# Fitting a minibinder to a Schistosoma methyltransferase

The surface this binder covers is a stretch of largely hydrophobic β-strands, bordered by helices and by loops carrying charged residues. It belongs to a putative O-methyltransferase from Schistosoma, and the sequence used may be just one domain of that protein.

Target sequence: MQLLSNMCYAINARKTIDIENLIDNGQSETFDFALIDADKQNYSNYYELCLKLIRPRGIIAIDNVIWSGLVVDETDQTSETVGIREVNDLIARDNRVRISLLNLGDGLTIVVKK

Starting binder: MSEEEKALVILARLATKIAKGRFTPEDVEEMEAIQERFPDDEDIQDMYNIVLALENGDAADVLQIGLN

In silico complex, binder last:
Amino acid sequence: MQLLSNMCYAINARKTIDIENLIDNGQSETFDFALIDADKQNYSNYYELCLKLIRPRGIIAIDNVIWSGLVVDETDQTSETVGIREVNDLIARDNRVRISLLNLGDGLTIVVKK
Amino acid sequence: MSEEEKALVILARLATKIAKGRFTPEDVEEMEAIQERFPDDEDIQDMYNIVLALENGDAADVLQIGLN
Repeated sequence: MQLLSNMCYAINARKTIDIENLIDNGQSETFDFALIDADKQNYSNYYELCLKLIRPRGIIAIDNVIWSGLVVDETDQTSETVGIREVNDLIARDNRVRISLLNLGDGLTIVVKK
Repeated sequence: MSEEEKALVILARLATKIAKGRFTPEDVEEMEAIQERFPDDEDIQDMYNIVLALENGDAADVLQIGLN
């Protein structure tokens, strides 16, 4: 996919480094839209970094936030399910955003930065 | 949710569909209807233009974090 001049793409080990470099180079609050569809155990970290990069009224979309129903099963302690629970709890209490949840397959969370 | 916020959420969903290669002719009709329904809403027009830029392969200020 070679579509967008300002997009960052994740491979597990490199994505966090790329995002921190963007912040360090003055790219904070310059993006209109972010999509997180990556390693679930890192979703809270990706959310915090995206929120720094997204402009006011910009949008973050987070995929797989229901994770085939496992997110509500408290006995499931896999790192993916725990990561999804963590980011869902974070967003639910976050006064920096307004949220909407679309139930599309494994769930899609849409937040709007204030 | 206001009708404007609902429309904005739909447009964001369409952006994620384009990123995943799932965009359909029905989705085009939906985004055009939203754009026409809210011609003076700056947030909706901004998001419509983001979706349009993604569909056309044009540059947009979009951050994608994914395993591709």

The 68-residue binder lays its first and third helices against the target, while a strand near its C-terminus pairs with the target's backbone from Asp32 to Asp37. Every structure and binding outcome here is a computed prediction, untested by experiment. Each step applies the binder mutations in its heading to the template, the best design so far.

## 1. Leu63→Asn and Leu67→Gln

Leu63, on the binder's strand, rests against target Phe31, Ala34, Cys50 and Leu53. Leu67, in the tail beyond it, touches target Ala38.

Predicted affinity is lower, and the starting design remains the template. The variant cannot be placed reliably on the target, so its contacts are unknown. Two polar amides probably make poor substitutes for hydrophobic packing.

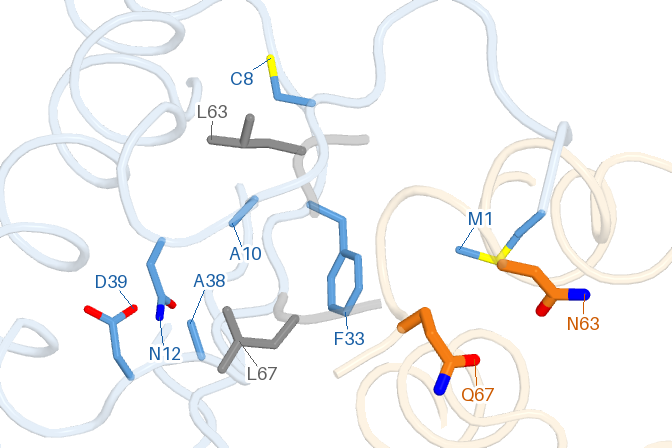
Leu63→Asn and Leu67→Gln are overlaid on the starting pose near target Phe33 and Ala38, with old side chains gray, new ones orange and target residues blue. Only one of the repeated predictions is pictured each time, with dashes for its possible hydrogen bonds; some don't hold up in repeat predictions, and the text doesn't count them.

## 2. Ile50→Arg and Val62→Leu

Ile50 in helix 3 contacts target Asp32 and Phe33. Val62 on the strand shares that ring and bonds to the backbone of target Met7.

Computed binding goes down, so neither mutation is kept. Arg50 forms a salt bridge with target Asp32 but leaves Phe33, while Leu62 keeps the ring and loses the backbone bond. The charge pair apparently cannot repay these losses.

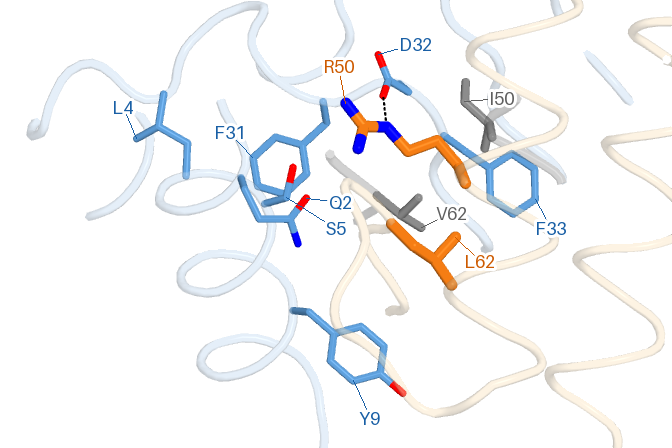
Val62→Leu and Ile50→Arg appear beside target Phe31, Asp32 and Phe33.

## 3. Asp61→Arg and Gln64→Tyr

Both positions lie on the strand. Asp61 touches target Phe31 and sits near the like charge of target Asp32, while Gln64 only grazes the surface.

The predicted effect is positive, and both enter the template. Arg61 hydrogen-bonds to target Gln27 and Thr30. Tyr64 lies against target Ala10 and Leu35 and makes backbone bonds with Tyr9 and Ile11. Relief of repulsion and fuller strand pairing may both contribute.

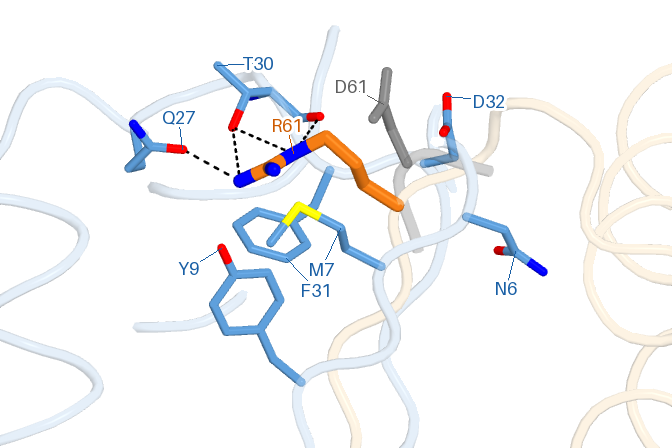
Asp61→Arg is shown with target Gln27, Thr30, Phe31 and Asp32.

## 4. Val9→Leu and Ile65→Val

Val9 in helix 1 scarcely reaches target Leu101, Leu108 and Ile110. Ile65 on the strand nestles among target Ala13, Ile19, Tyr46 and Cys50.

Predicted affinity is about the same, and the template stands. Leu9 now packs against target Leu108 and Ile110, while Val65 trades target Ala13 and Cys50 for Ile36. The two effects could be small, or could cancel.

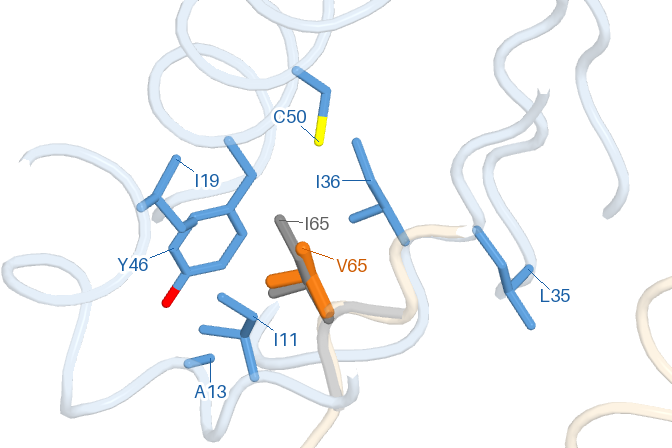
Ile65→Val sits among target Ile19, Ile36, Tyr46 and Cys50.

## 5. Ile65→Val

Here Ile65 alone is shortened, in its pocket beside target Ile19, Tyr46 and Cys50.

Computed binding holds roughly level, so isoleucine stays. Valine keeps the backbone bonds to target Leu35 and Asp37 and most of the packing. Either β-branched hydrophobic residue seems to suit this template, which suggests that Leu9 also did little in step 4.

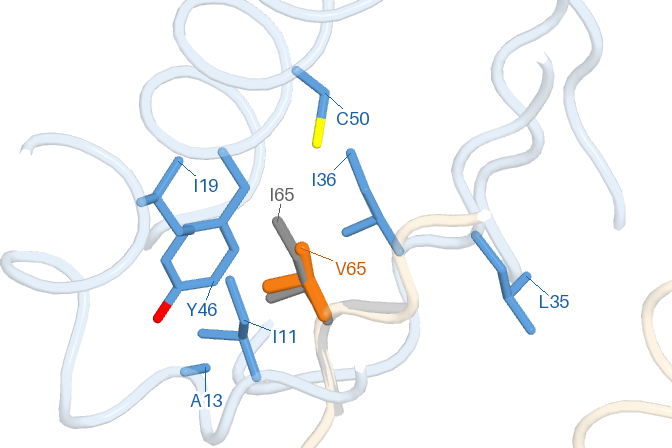
Ile65→Val is drawn with target Ala13, Ile19, Ile36 and Tyr46.

## 6. Asn56→Asp, Arg61→Tyr and Tyr64→Lys

Asn56 in helix 3 has no lasting target contact. Arg61 bonds to target Gln27 and Thr30, and Tyr64 covers target Ala10 and Leu35.

Together their predicted effect is negative, and all are dropped. The binder shifts, Tyr61 turns to target Met7 and Cys8, and Lys64 makes backbone bonds without the ring's packing. Asp56 remains uninvolved, so the strand mutations are the likelier cause.

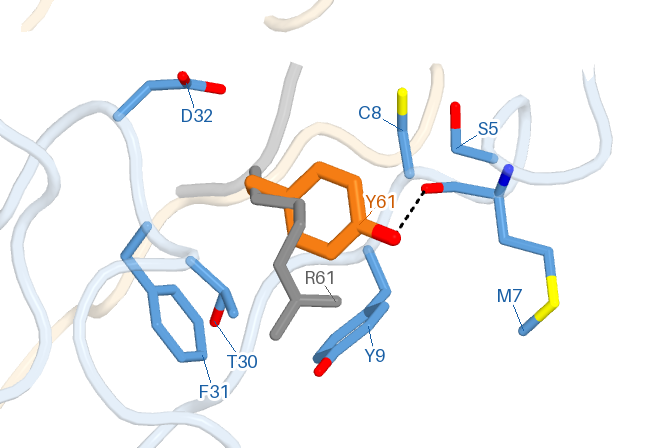
Arg61→Tyr appears with target Met7, Cys8, Thr30 and Asp32.

## 7. Gly66→Pro

Gly66, at the end of the binder's strand, makes backbone hydrogen bonds with target Ile11 and Ala13.

Computed binding goes up, and proline joins the template. Those bonds give way to one with target Lys15, and binder Leu67 gains a backbone bond with target Asp37. Proline lacks an amide hydrogen and often disrupts strands, but at this end its rigid ring may hold the tail in a useful shape.

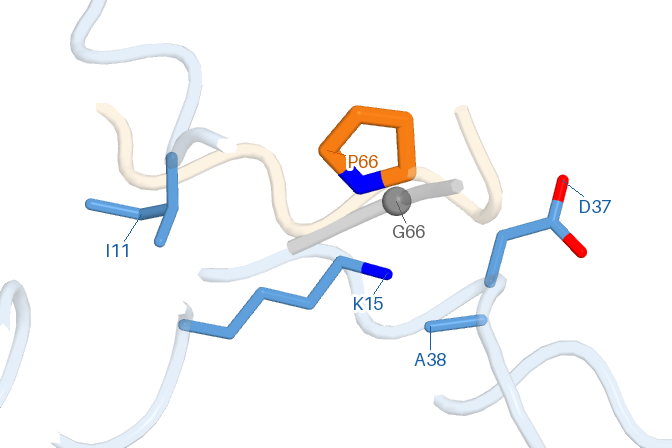
Gly66→Pro lies near target Ile11, Lys15, Asp37 and Ala38.

## 8. Ala12→Val

Ala12 points its methyl group from helix 1 toward target Ile110.

The predicted effect is neutral, leaving alanine in place. Valine also reaches target Phe33 and Leu108, but binder Arg13 and Lys20 lose their salt bridges. Added packing is plausibly offset by lost charge pairing along the same helix.

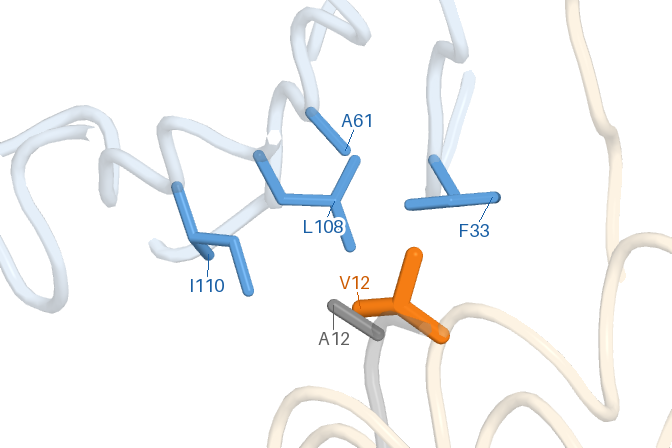
Ala12→Val faces target Phe33, Leu108 and Ile110.

## 9. Glu5→Asp, Val9→Leu and Leu54→Met

In the current template, Glu5 and Val9 of helix 1 touch target Leu101 and Leu104, respectively. Leu54 in helix 3 has no consistent partner.

Predicted affinity is higher, and all three are carried forward. Asp5 keeps its contact, Leu9 adds target Leu108 and Ile110, and flexible Met54 reaches target Cys8 and Phe33. Broader hydrophobic coverage is a likely reason, though no single mutation can claim the credit.

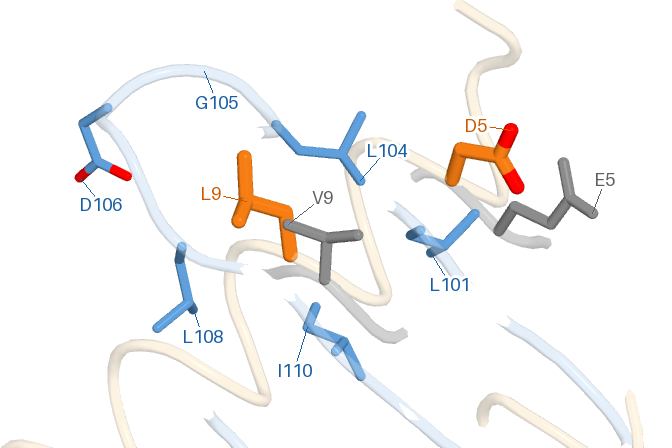
Val9→Leu and Glu5→Asp are shown with target Leu101, Leu104, Leu108 and Ile110.

## 10. Leu9→Val and Asn68→Tyr

Leu9 spans target Leu104, Leu108 and Ile110. The binder's terminal Asn68 leans on target Arg14 and hydrogen-bonds to its backbone.

Computed binding goes down sharply, and the template is retained. In a shifted pose, Val9 touches only target Leu101, and Tyr68 moves to target Asn12 without the hydrogen bond. Loosening two separate anchors may explain the size of the drop.

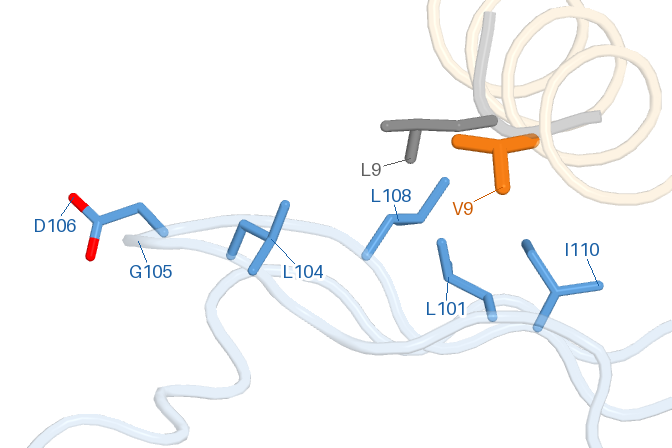
Leu9→Val appears beside target Leu101, Leu104, Leu108 and Ile110.

## 11. Leu8→Lys, Ile65→Val and Leu67→Asn

Leu8 in helix 1 meets target Leu101. Ile65 contacts target Ile19, Ile36 and Tyr46, and Leu67 lies over target Ala38 and Asp39.

This combination has lower predicted affinity and is set aside. Lys8 merely brushes target Ile110, Val65 exchanges target Ile19 for Lys15, and Asn67 loses target Asp39. Thinner nonpolar packing across these sites is a reasonable explanation.

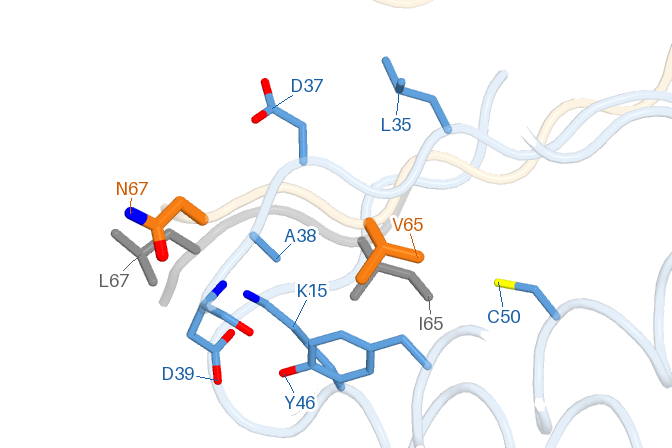
Ile65→Val and Leu67→Asn are drawn with target Lys15, Ala38, Asp39 and Tyr46.

## 12. Thr16→Ile and Ile65→Val

Thr16 in helix 1 rests on target Leu35, while Ile65 occupies the pocket formed by target Ile19, Ile36 and Tyr46.

The predicted effect is negative, and neither is adopted. Ile16 adds target Leu108, Val65 loses target Ile19, and binder Lys20 leaves target Leu35. Valine was tolerated on an earlier template, which casts some suspicion on Ile16, but this pair cannot settle the matter.

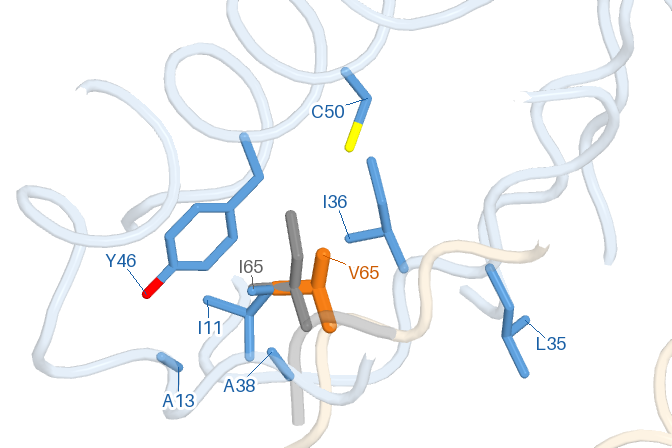
Ile65→Val is shown near target Leu35, Ile36 and Tyr46.

## 13. Leu63→Val and Ile65→Ser

These side chains project from the same face of the strand. Leu63 contacts target Ile11, Phe31 and Ala34, and Ile65 fills the neighboring pocket by target Tyr46.

Predicted affinity is much lower, so both originals stay. The binder shifts, and although Val63 keeps the same partners, Ser65 loses target Ile19, Ile36 and Tyr46. A small polar residue probably leaves that hydrophobic pocket unfilled, though Val63 may share the cost.

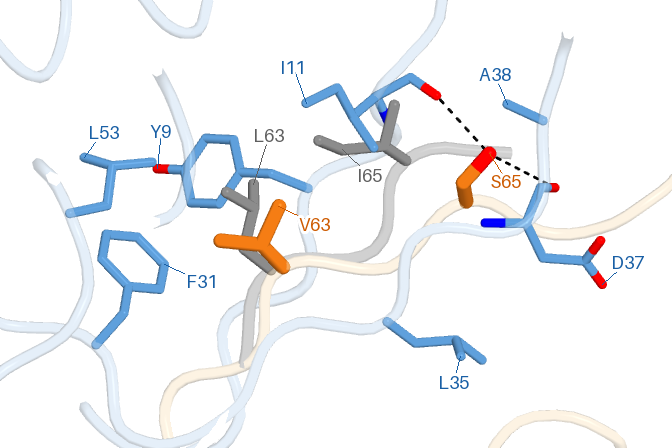
Leu63→Val and Ile65→Ser appear with target Ile11, Phe31, Leu35 and Asp37.

## 14. Arg13→Asp and Met54→Leu

Arg13 in helix 1 forms a salt bridge with target Asp106 and lies along target Leu108. Met54 touches target Cys8 and Phe33.

Computed binding goes down, and the pair is discarded. The pose changes, with Asp13 placing a negative charge near target Asp106 and Leu54 finding no stable contact. Repulsion and lost packing are both plausible causes.

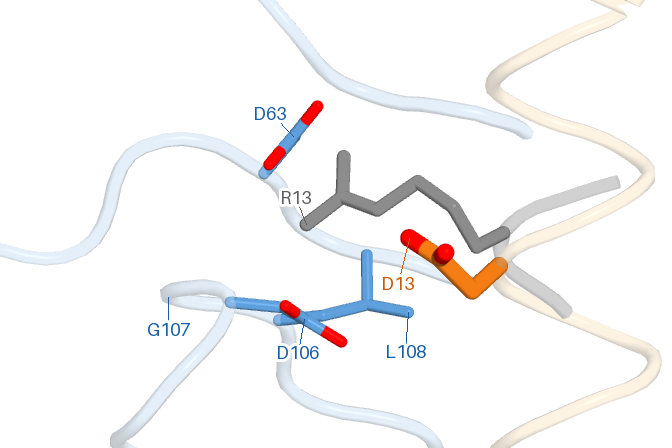
Arg13→Asp is drawn beside target Asp63, Asp106 and Leu108.

## 15. Met1→Phe, Arg13→Tyr and Ala19→Gln

The binder's N-terminal Met1 only skims target Leu104, and Arg13 pairs with target Asp106. Ala19 in helix 1 has faint contacts around target Phe33 and Leu35.

The predicted effect is strongly negative, leaving the template unchanged. Phe1, Tyr13 and Gln19 touch target Leu101, Leu108 and Leu35, respectively, but the salt bridge disappears, as does packing by binder Leu8, Lys20 and Ile50. These losses presumably outweigh the additions.

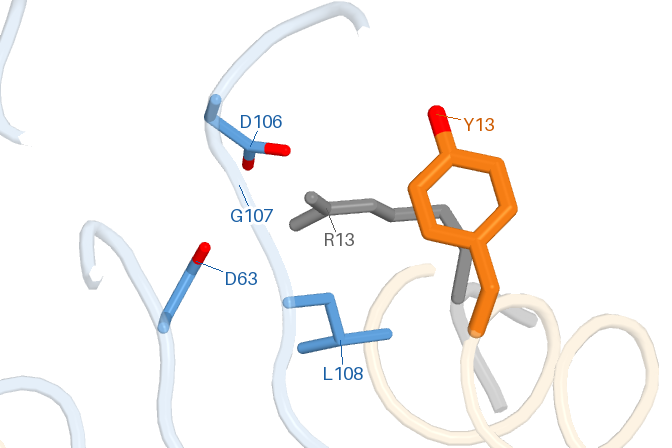
Arg13→Tyr appears near target Asp63, Asp106 and Leu108.

## 16. Thr16→Ile

Thr16, against target Leu35, now changes alone, giving up its hydroxyl for a larger nonpolar branch.

Predicted affinity is lower, and threonine stays. Ile16 keeps target Leu35 and adds Leu108, while binder Lys20, Ala60 and Val62 each lose a contact. Crowding is possible, but similar losses occur in unrelated variants, so the contacts give no clear explanation. This mutation could by itself account for step 12.

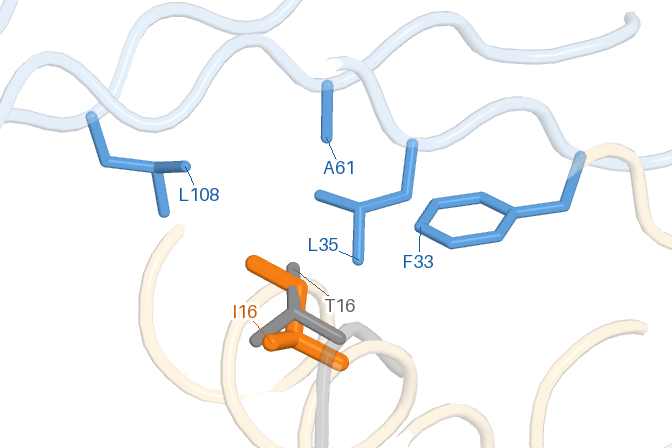
Thr16→Ile is shown with target Phe33, Leu35 and Leu108.

## What the target asks of a binder

The best design overall is the template from step 9, with far higher predicted affinity than the start and a confidently modelled interface. It carries Glu5→Asp, Val9→Leu, Leu54→Met, Asp61→Arg, Gln64→Tyr and Gly66→Pro.

Final binder: MSEEDKALLILARLATKIAKGRFTPEDVEEMEAIQERFPDDEDIQDMYNIVLAMENGDAARVLYIPLN

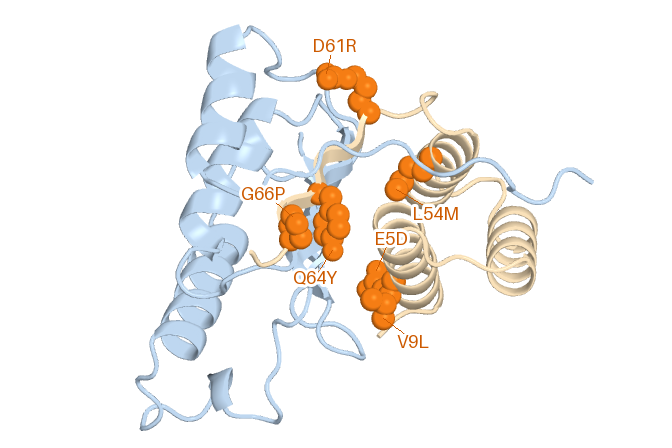
The final complex shows the target in pale blue and the binder in pale orange, with side chains that differ from the start as orange spheres.

The predictions favor a binder strand that pairs with target backbone on both sides and buries hydrophobic side chains at positions 63 and 65. They favor arginine at 61, near target Gln27, Thr30 and Asp32, together with tyrosine at 64. Proline at 66 is the only gain traced to a single mutation.

On the binder's helices, the preferred combination has leucine at 9 against target Leu104, Leu108 and Ile110, methionine at 54 reaching target Cys8 and Phe33, and threonine at 16. Positive residues at 13 and 20 meet the target's aspartates.

The predictions disfavor isoleucine at 16 and, on evidence from combined mutations, polar replacements at 63, 65 or 67 and removal of the binder's Arg13 or Asn68. Extra local packing is best judged by whether the surrounding backbone bonds, salt bridges and hydrophobic anchors survive it.